The target was a bacterial ubiquitin-like domain-containing protein, and the binder a 126-residue nanobody. The site was a patch where a strand, a helix and their adjoining loops meet. All structures here were modeled, and every binding outcome is a prediction drawn from those models, not a measurement.

Target: MSAAARPFVTQLRARPGIVAVAGGSAARVTVRVELPDQWDTIACEVASDATVLALKQAALAAFGLGGAHAEDYLFKVHGTEVLAEQGSIAESGARDGTTFLLMYRRRRPVR

Starting nanobody: EVQLQASGGGLVQAGGSLRLSCAASGRTSSIYDSAWFRQAPGKEREFVTAINFVYNFESYTDSVKGRFTISRDNAKNTVYLEMNSLKPEDTAVYYCATVLSSRGRPYYEEDSYDYWGQGTQVTVSS

Backbone model:
């Protein structure tokens, strides 16, 4: 949904809420996952020791893309792809307020 | 081919609690998402909460977070909404909804759900 609401909130809308991602046991952080292809963003609460892959899978499902293969999408943090998706949220450098970009790979390299 | 029966509504005083049930029958083994929506008099129906059966994530609209809990009992094919610290603003008809597969739409949209219960009235008096 659009984040361009006016200051006086003349078009107040119901909010989707925070997606509580399962897994992990460490302190939880709140991150945002943006899906530019659909012009949409969700907030996710996730344990800092949960995997980046777990967050990606939950976000895909929350956007209605649960049938998609996770490897067809990539996550970026601060403009850089997170390659070690089995690593933790903390290891990716994410903290409270970090935005992950969830992006569809346009095509795969031919080998 | 899923039928939903919502129940458990009633009249309670502010600060009270209620537990709503959404019993599913039919092809229930394939449920992907279940959600609760509510509609207060004169208002549009709004998202309250959802649970994803595949990744077990939950989401709550801001006004109910910390007070409402969604849960499920697979043996009974039933989704619950536990409502605590109820406020007069929670007065509404509550609808449960479910979908059997990902539809390319987010969990908080009404159009993501193919099957709907008839609703159960919750009235919270001051």
């Amino acid at each position: 949904m659009s984040a361009a609401a006016r200051p006086f909130v003349t078009q107040l809308r119901a909010r989707p809420g925070i997606v509580a991602v399962a897994g992990g046991s460490a302190a939880r952080v709140t991150v945002r996952v943006e899906l530019p292809d659909q012009w949409d963003t969700i907030a996710c609460e996730v344990a800092s020791d949960a995997t980046v892959l777990a967050l990606k899978q939950a976000a895909l499902a929350a956007f209605g893309l649960g049938g998609a293969h996770a490897e067809d999408y990539l996550f970026k943090v601060h403009g850089t792809e997170v390659l070690a998706e089995q690593g933790s949220i903390a290891e990716s450098g994410a903290r409270d307020g970090t935005t992950f970009l969830l992006m569809y790979r346009r095509r795969r390299p031919v080998r | 081919e899923v039928q939903l029966q919502a129940s458990g509504g009633g009249l309670v005083q502010a600060g009270g609690s209620l537990r709503l049930s959404c019993a599913a029958s039919g092809r229930t083994s394939s449920i992907y998402d279940s959600a609760w929506f509510r509609q207060a008099p004169g208002k549009e129906r709004e998202f309250v909460t959802a649970i994803n059966f595949v990744y077990n994530f939950e989401s709550y609209t801001d006004s109910v977070k910390g007070r409402f809990t969604i849960s499920r009992d697979n043996a009974k094919n039933t989704v619950y909404l536990e409502m605590n610290s109820l406020k007069p603003e929670d007065t509404a008809v509550y609808y449960c909804a479910t979908v059997l597969s990902s539809r390319g739409r987010p969990y908080y949209e009404e159009d993501s759900y193919d099957y709907w219960g008839q609703g159960t009235q919750v009235t919270v008096s001051s």

Numbering runs sequentially along each chain, with no antibody scheme. Initially, the binder's CDR2 ran along target strand residues I18 to A20 and laid Y55 and F57 against the helix around A61. CDR3 reached the target's P16, D40, A62 and the loop from G64 to G66.

## Variant 1: N56Q and S102D

Together, N56Q in CDR2 and S102D in CDR3 ranked better than the start. N56 had only grazed target A20 and A22, whereas Q56 made a backbone-to-backbone hydrogen bond with A22. D102 kept serine's bond to the target's G66 backbone and packed on G64 instead of bonding to it. Binder Y55 gained a bond to G66, while binder G104 lost its bond to G64. Neither change could be credited alone, and both entered the current lead.

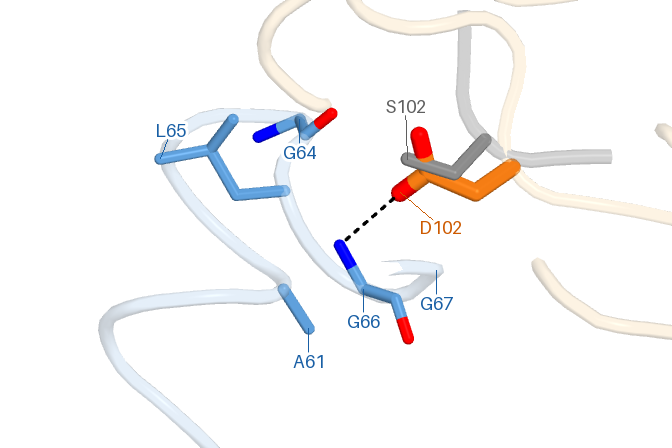
S102D beside target G64 to G67, with the old side chain gray, the new one orange and target residues blue. The close-ups each come from a single predicted structure, whose polar contacts are dashed; the text follows the consensus of the predictions, so the two can differ.

## Variant 2: E58I and D102Q

With E58I and D102Q, the design scored far below the current lead. I58 kept the main-chain bond to target A20, but Q102 lay on target G64 to G66 without bonding to G66. Binder G104 regained its G64 bond, while Q56 lost its A22 bond and F57 left target A58. The shorter aspartate may suit this loop better, though E58I could also have been responsible.

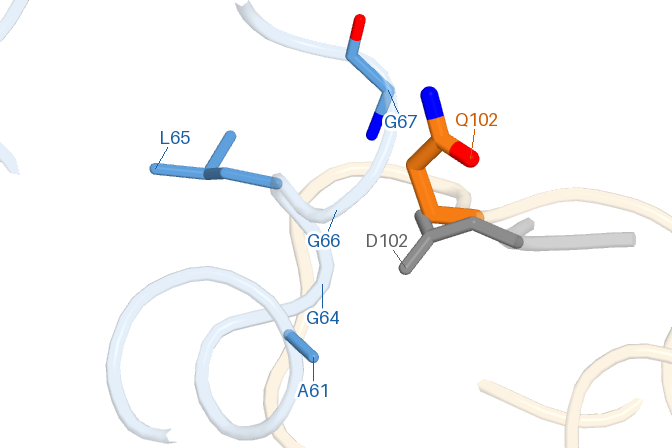
D102Q next to target G64, L65, G66 and G67.

## Variant 3: S112A

S112A, in CDR3, was expected to enhance affinity. Neither serine nor alanine touched the target consistently, so the contacts did not explain the gain. The change was carried forward.

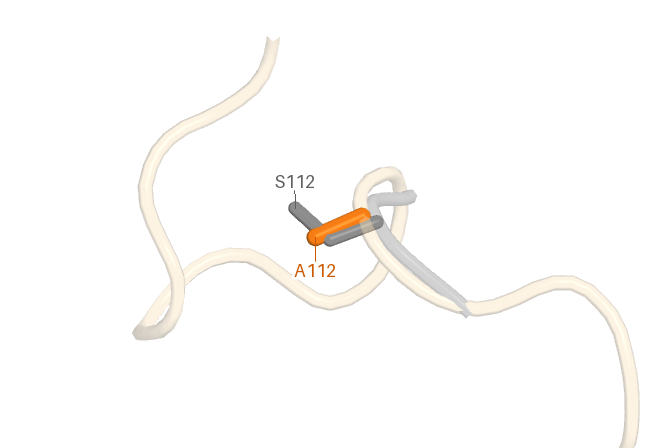
S112A, with no target residue near enough to draw.

## Variant 4: R103K

R103K ranked level with the current lead and was not kept. This CDR3 swap preserved the positive charge, and neither side chain had a lasting contact with the target.

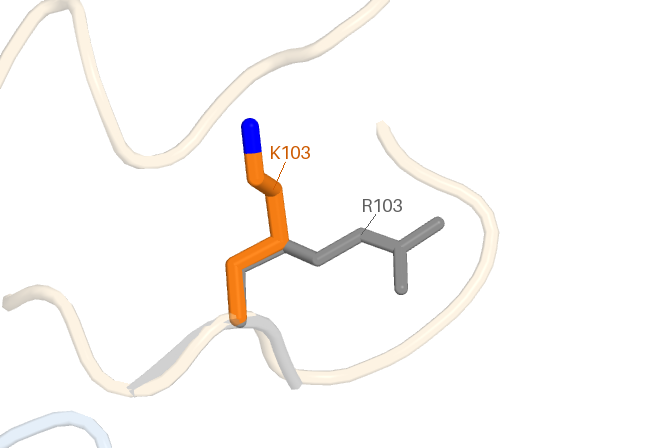
R103K, with the target out of drawing range.

## Variant 5: D33Q

The CDR1 change D33Q scored above the current lead and joined it. It removed a negative charge, but neither residue engaged the target steadily, so any benefit was presumably indirect.

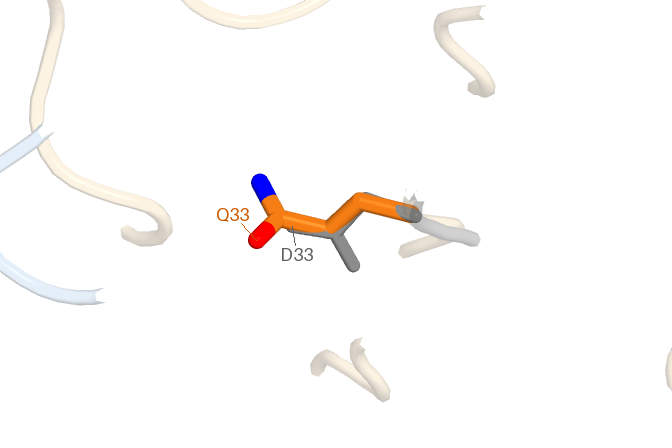
D33Q, without any nearby target residue to show.

## Variant 6: R103K

Tried on the lead that now carried Q33, R103K again left the ranking about where it was. Lysine, like arginine, found no steady partner on the target.

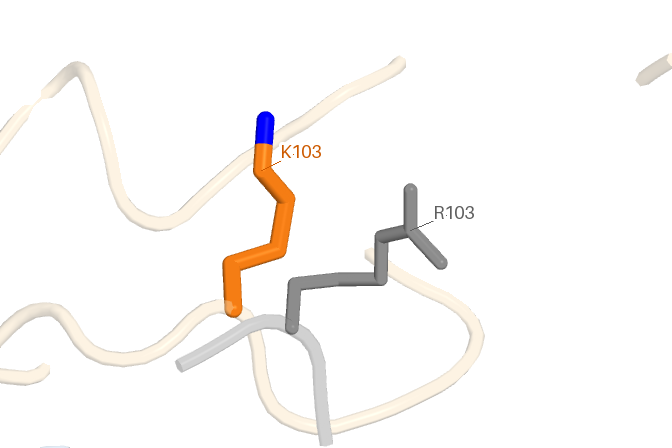
R103K, with no target residue close enough to appear.

## Variant 7: P106I

P106I was expected to reduce affinity sharply. The CDR3 proline had rested on target F63, and with isoleucine the binder could not be placed reliably. Proline's ring restricts the backbone, so it may have held the loop in a shape that another hydrophobic residue could not maintain.

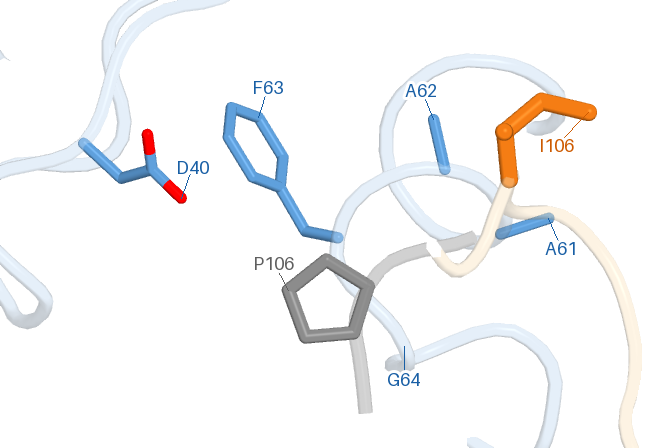
P106I near target D40 and A61 to G64, with the variant overlaid on the earlier pose.

## Variant 8: Y108F

Y108F scored on a par with the current lead. The CDR3 tyrosine had packed on target R15 and P16 and hydrogen-bonded to D40, while phenylalanine retained only the P16 contact. The hydroxyl therefore seemed dispensable, though the lead kept it.

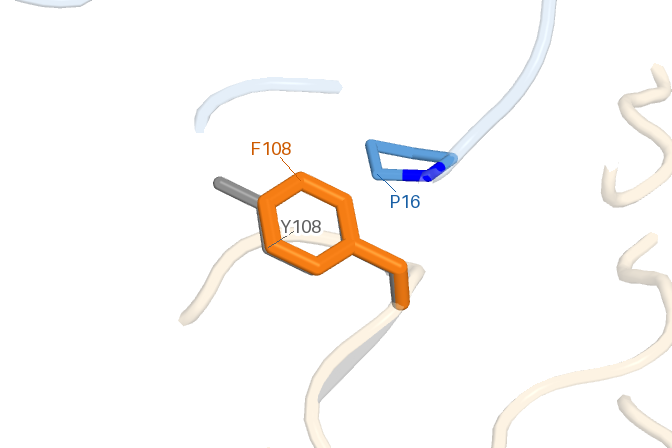
Y108F by target P16, with the old binder overlaid on the new pose.

## Variant 9: V54K

No real shift in predicted affinity followed V54K. Neither residue at this CDR2 position held a target contact. Framework residue T61 lost its backbone bond to target P16, apparently at little cost.

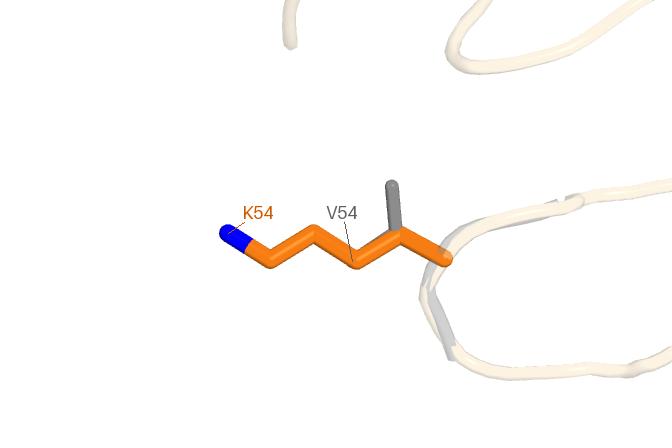
V54K, too far from the target for its residues to be drawn.

## Variant 10: Y55F and R105N

The pair Y55F and R105N ranked about the same as the current lead. F55 still covered target Q57, A61 and G66 but lost the hydrogen bond to G66, suggesting that the ring mattered more than the hydroxyl. In CDR3, N105 skimmed target F63 and G64 as arginine had. Binder T61 switched its bond from P16 to R15.

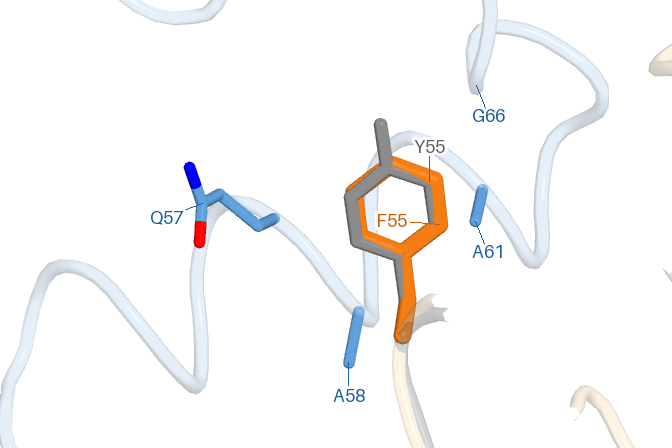
Y55F against target Q57, A58, A61 and G66.

## Variant 11: S59P

S59P ranked far worse than the current lead. Proline still packed on target V19 but lost serine's hydrogen bond to the I18 backbone. Binder T61 also lost its P16 bond, while Y107 gained one. With neither a hydroxyl nor a backbone NH, proline was probably a poor partner for the exposed strand.

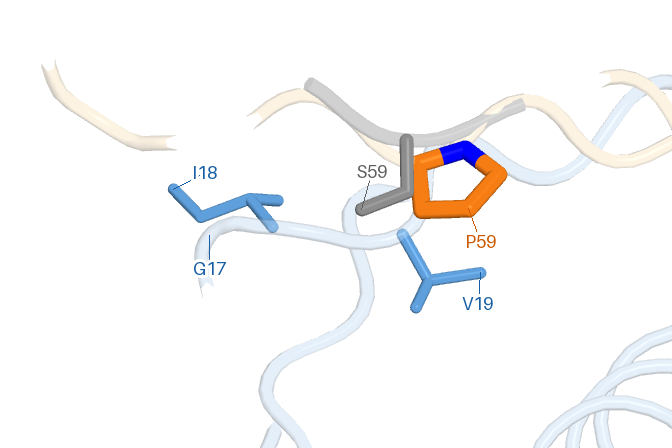
S59P alongside target G17, I18 and V19.

## Variant 12: G104S and P106T

Combining G104S and P106T in CDR3 was expected to reduce affinity. S104 brushed target G64 as glycine had, T106 still packed on F63, and only binder T61's bond to P16 disappeared. These contacts explained little, but replacing both a glycine and a proline may have altered the loop's preferred shape.

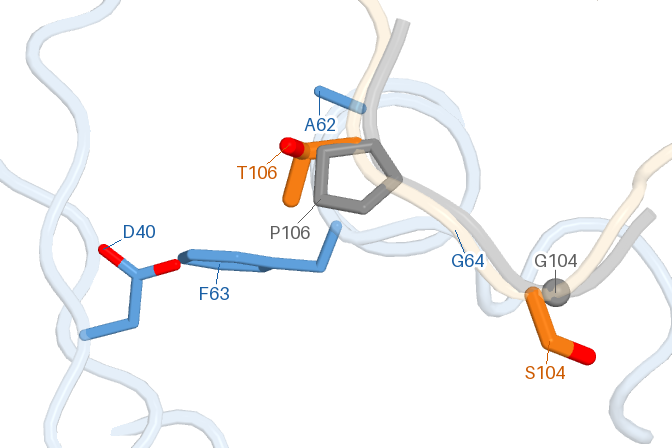
P106T and G104S near target D40, A62, F63 and G64.

## Variant 13: E58F and S59L

E58F with S59L scored far below the current lead. F58 preserved the backbone bond to target A20, while L59 touched V19 but lost the bond to I18. Binder F47 and T61 let go of P16, and F57 of A62. New bonds from binder Y60 and Y107, and a salt bridge from binder K65 to target E45, evidently did not compensate. The result fitted a need for serine at 59, without clearing E58F.

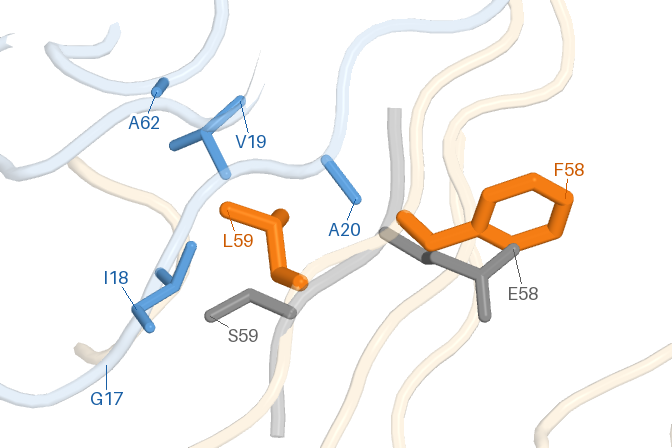
S59L and E58F beside target G17 to A20 and A62.

## Variant 14: Y55L

A large drop in predicted affinity came with Y55L. Tyrosine had spanned target Q57, A61 and G66 and bonded to the G66 backbone, whereas the leucine variant had no dependable pose. Since phenylalanine had been tolerated, the missing aromatic ring was the likelier cause.

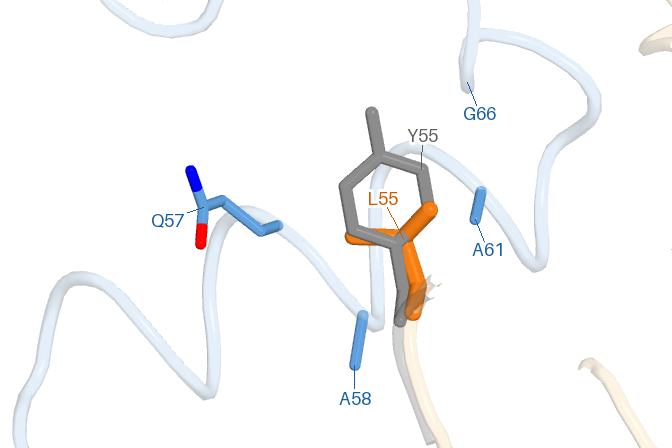
Y55L near target Q57, A58, A61 and G66.

## Variant 15: R103K and E110P

R103K plus E110P scored about even with the current lead. Neither CDR3 position had a stable target contact before or after, and the loop seemed to accommodate the extra proline.

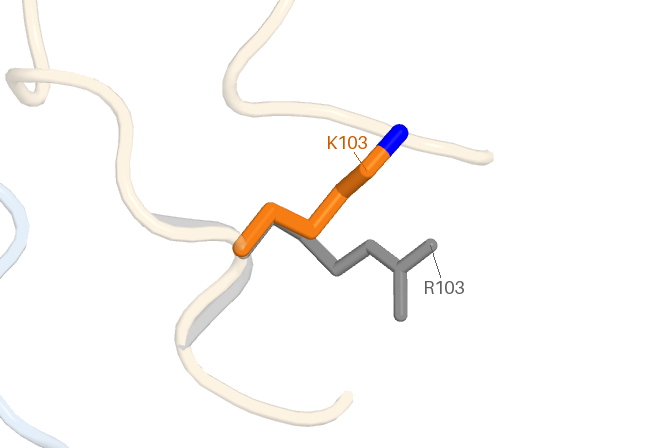
R103K, with no target residue in range.

## Variant 16: Y55L and R105Y

Y55L paired with R105Y ranked far worse. Here L55 packed on target Q57 and A61 but lost all contact with G66, while Y105 only skirted F63 and G64, like arginine. This supported the idea that leucine was too short to bridge helix and loop.

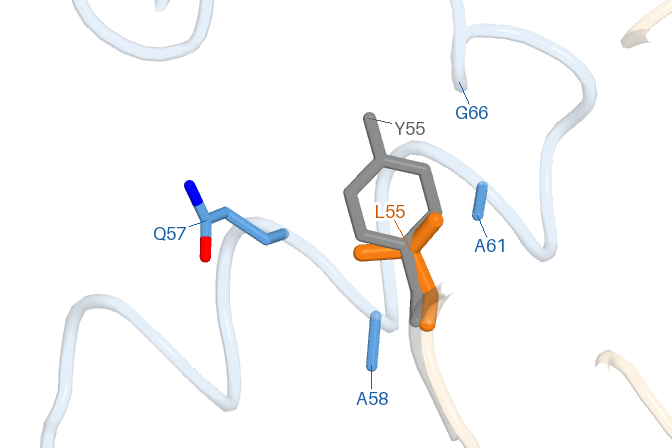
Y55L facing target Q57, A58, A61 and G66.

## Variant 17: N52D and Y107L

The design with N52D and Y107L scored below the current lead. In CDR2, D52 remained at the fringe of target A61. In CDR3, L107 kept its packing and backbone bond with target A62 but no longer reached V19. Binder Y55, Q56 and T61 lost hydrogen bonds, while Y60, K65 and D102 gained contacts. Poorer coverage of V19 was a plausible cause, though the added charge at 52 could have contributed.

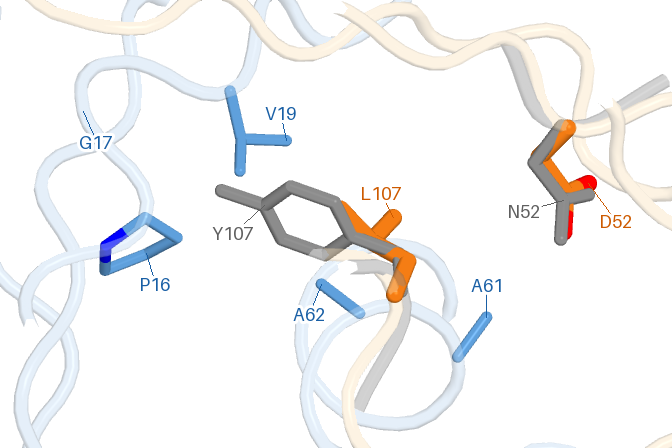
Y107L and N52D near target P16, G17, V19, A61 and A62.

## Variant 18: E110P

Alone, E110P was expected to leave affinity essentially unchanged. The position still made no steady contact. Binder F47 and T61 released target P16, while S59 and Y107 bonded to the G17 backbone, perhaps an even trade.

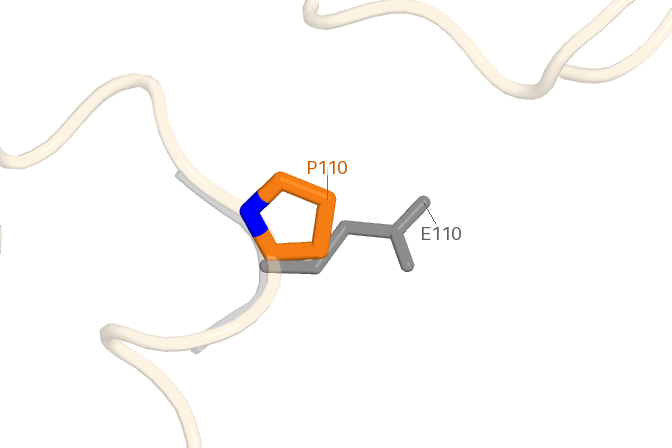
E110P, with no target residue close by to draw.

## Variant 19: F57G and Y108G

F57G together with Y108G ranked far worse and yielded no trustworthy pose. F57 had covered target V19, A58, A61 and A62, and Y108 had contacted R15, P16 and D40. Glycines removed both rings and probably loosened both loops, but their separate effects were unknown.

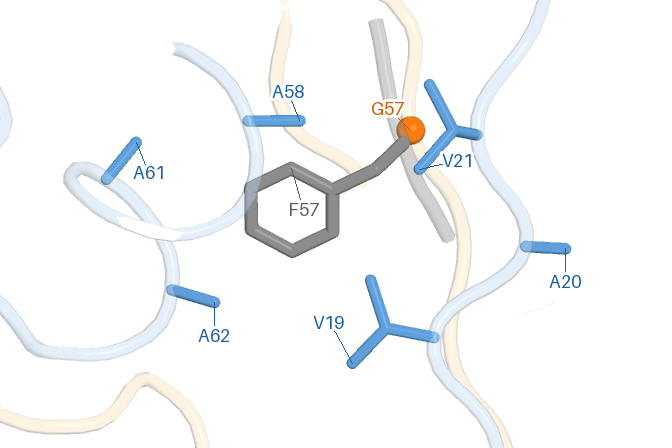
F57G by target V19 to V21, A58, A61 and A62, with the variant overlaid on the earlier pose.

## The resulting design

The best design was variant 5, carrying D33Q, N56Q, S102D and S112A. It ranked far better than the start, and its interface was predicted with confidence.

Final nanobody: EVQLQASGGGLVQAGGSLRLSCAASGRTSSIYQSAWFRQAPGKEREFVTAINFVYQFESYTDSVKGRFTISRDNAKNTVYLEMNSLKPEDTAVYYCATVLSDRGRPYYEEDAYDYWGQGTQVTVSS

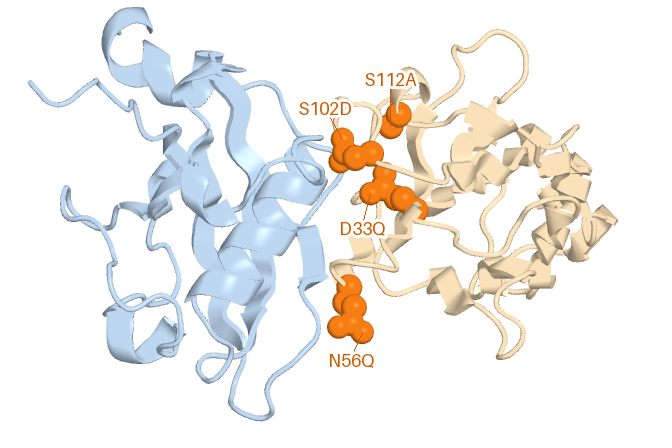
The whole final complex, with the target pale blue, the binder pale orange and the changed side chains as orange spheres.

## What the predictions favored

The predictions favored broad aromatic side chains over the target's small residues: tyrosine or phenylalanine at binder position 55, bridging A61 and G66, and probably F57 and Y107 across V19 and A62. Binder F47 and Y108 covered target P16, with phenylalanine also acceptable at 108.

Exposed target backbone called for hydrogen-bond partners. Binder Q56 and E58 paired with A22 and A20 through their main chains, S59 bonded to I18, and D102 to G66. P106 sat on target F63 and may also have shaped CDR3.

The changes to avoid were leucine at 55, proline at 59 and isoleucine at 106. Hydrophobic replacements at 58, L59, Q102, S104, T106, D52, L107 and glycines at 57 and 108 were also suspect, but appeared only in pairs. Positions 54, 103 and 110 tolerated the swaps tried, while Q33 and A112 improved the predictions without any steady contact with the target.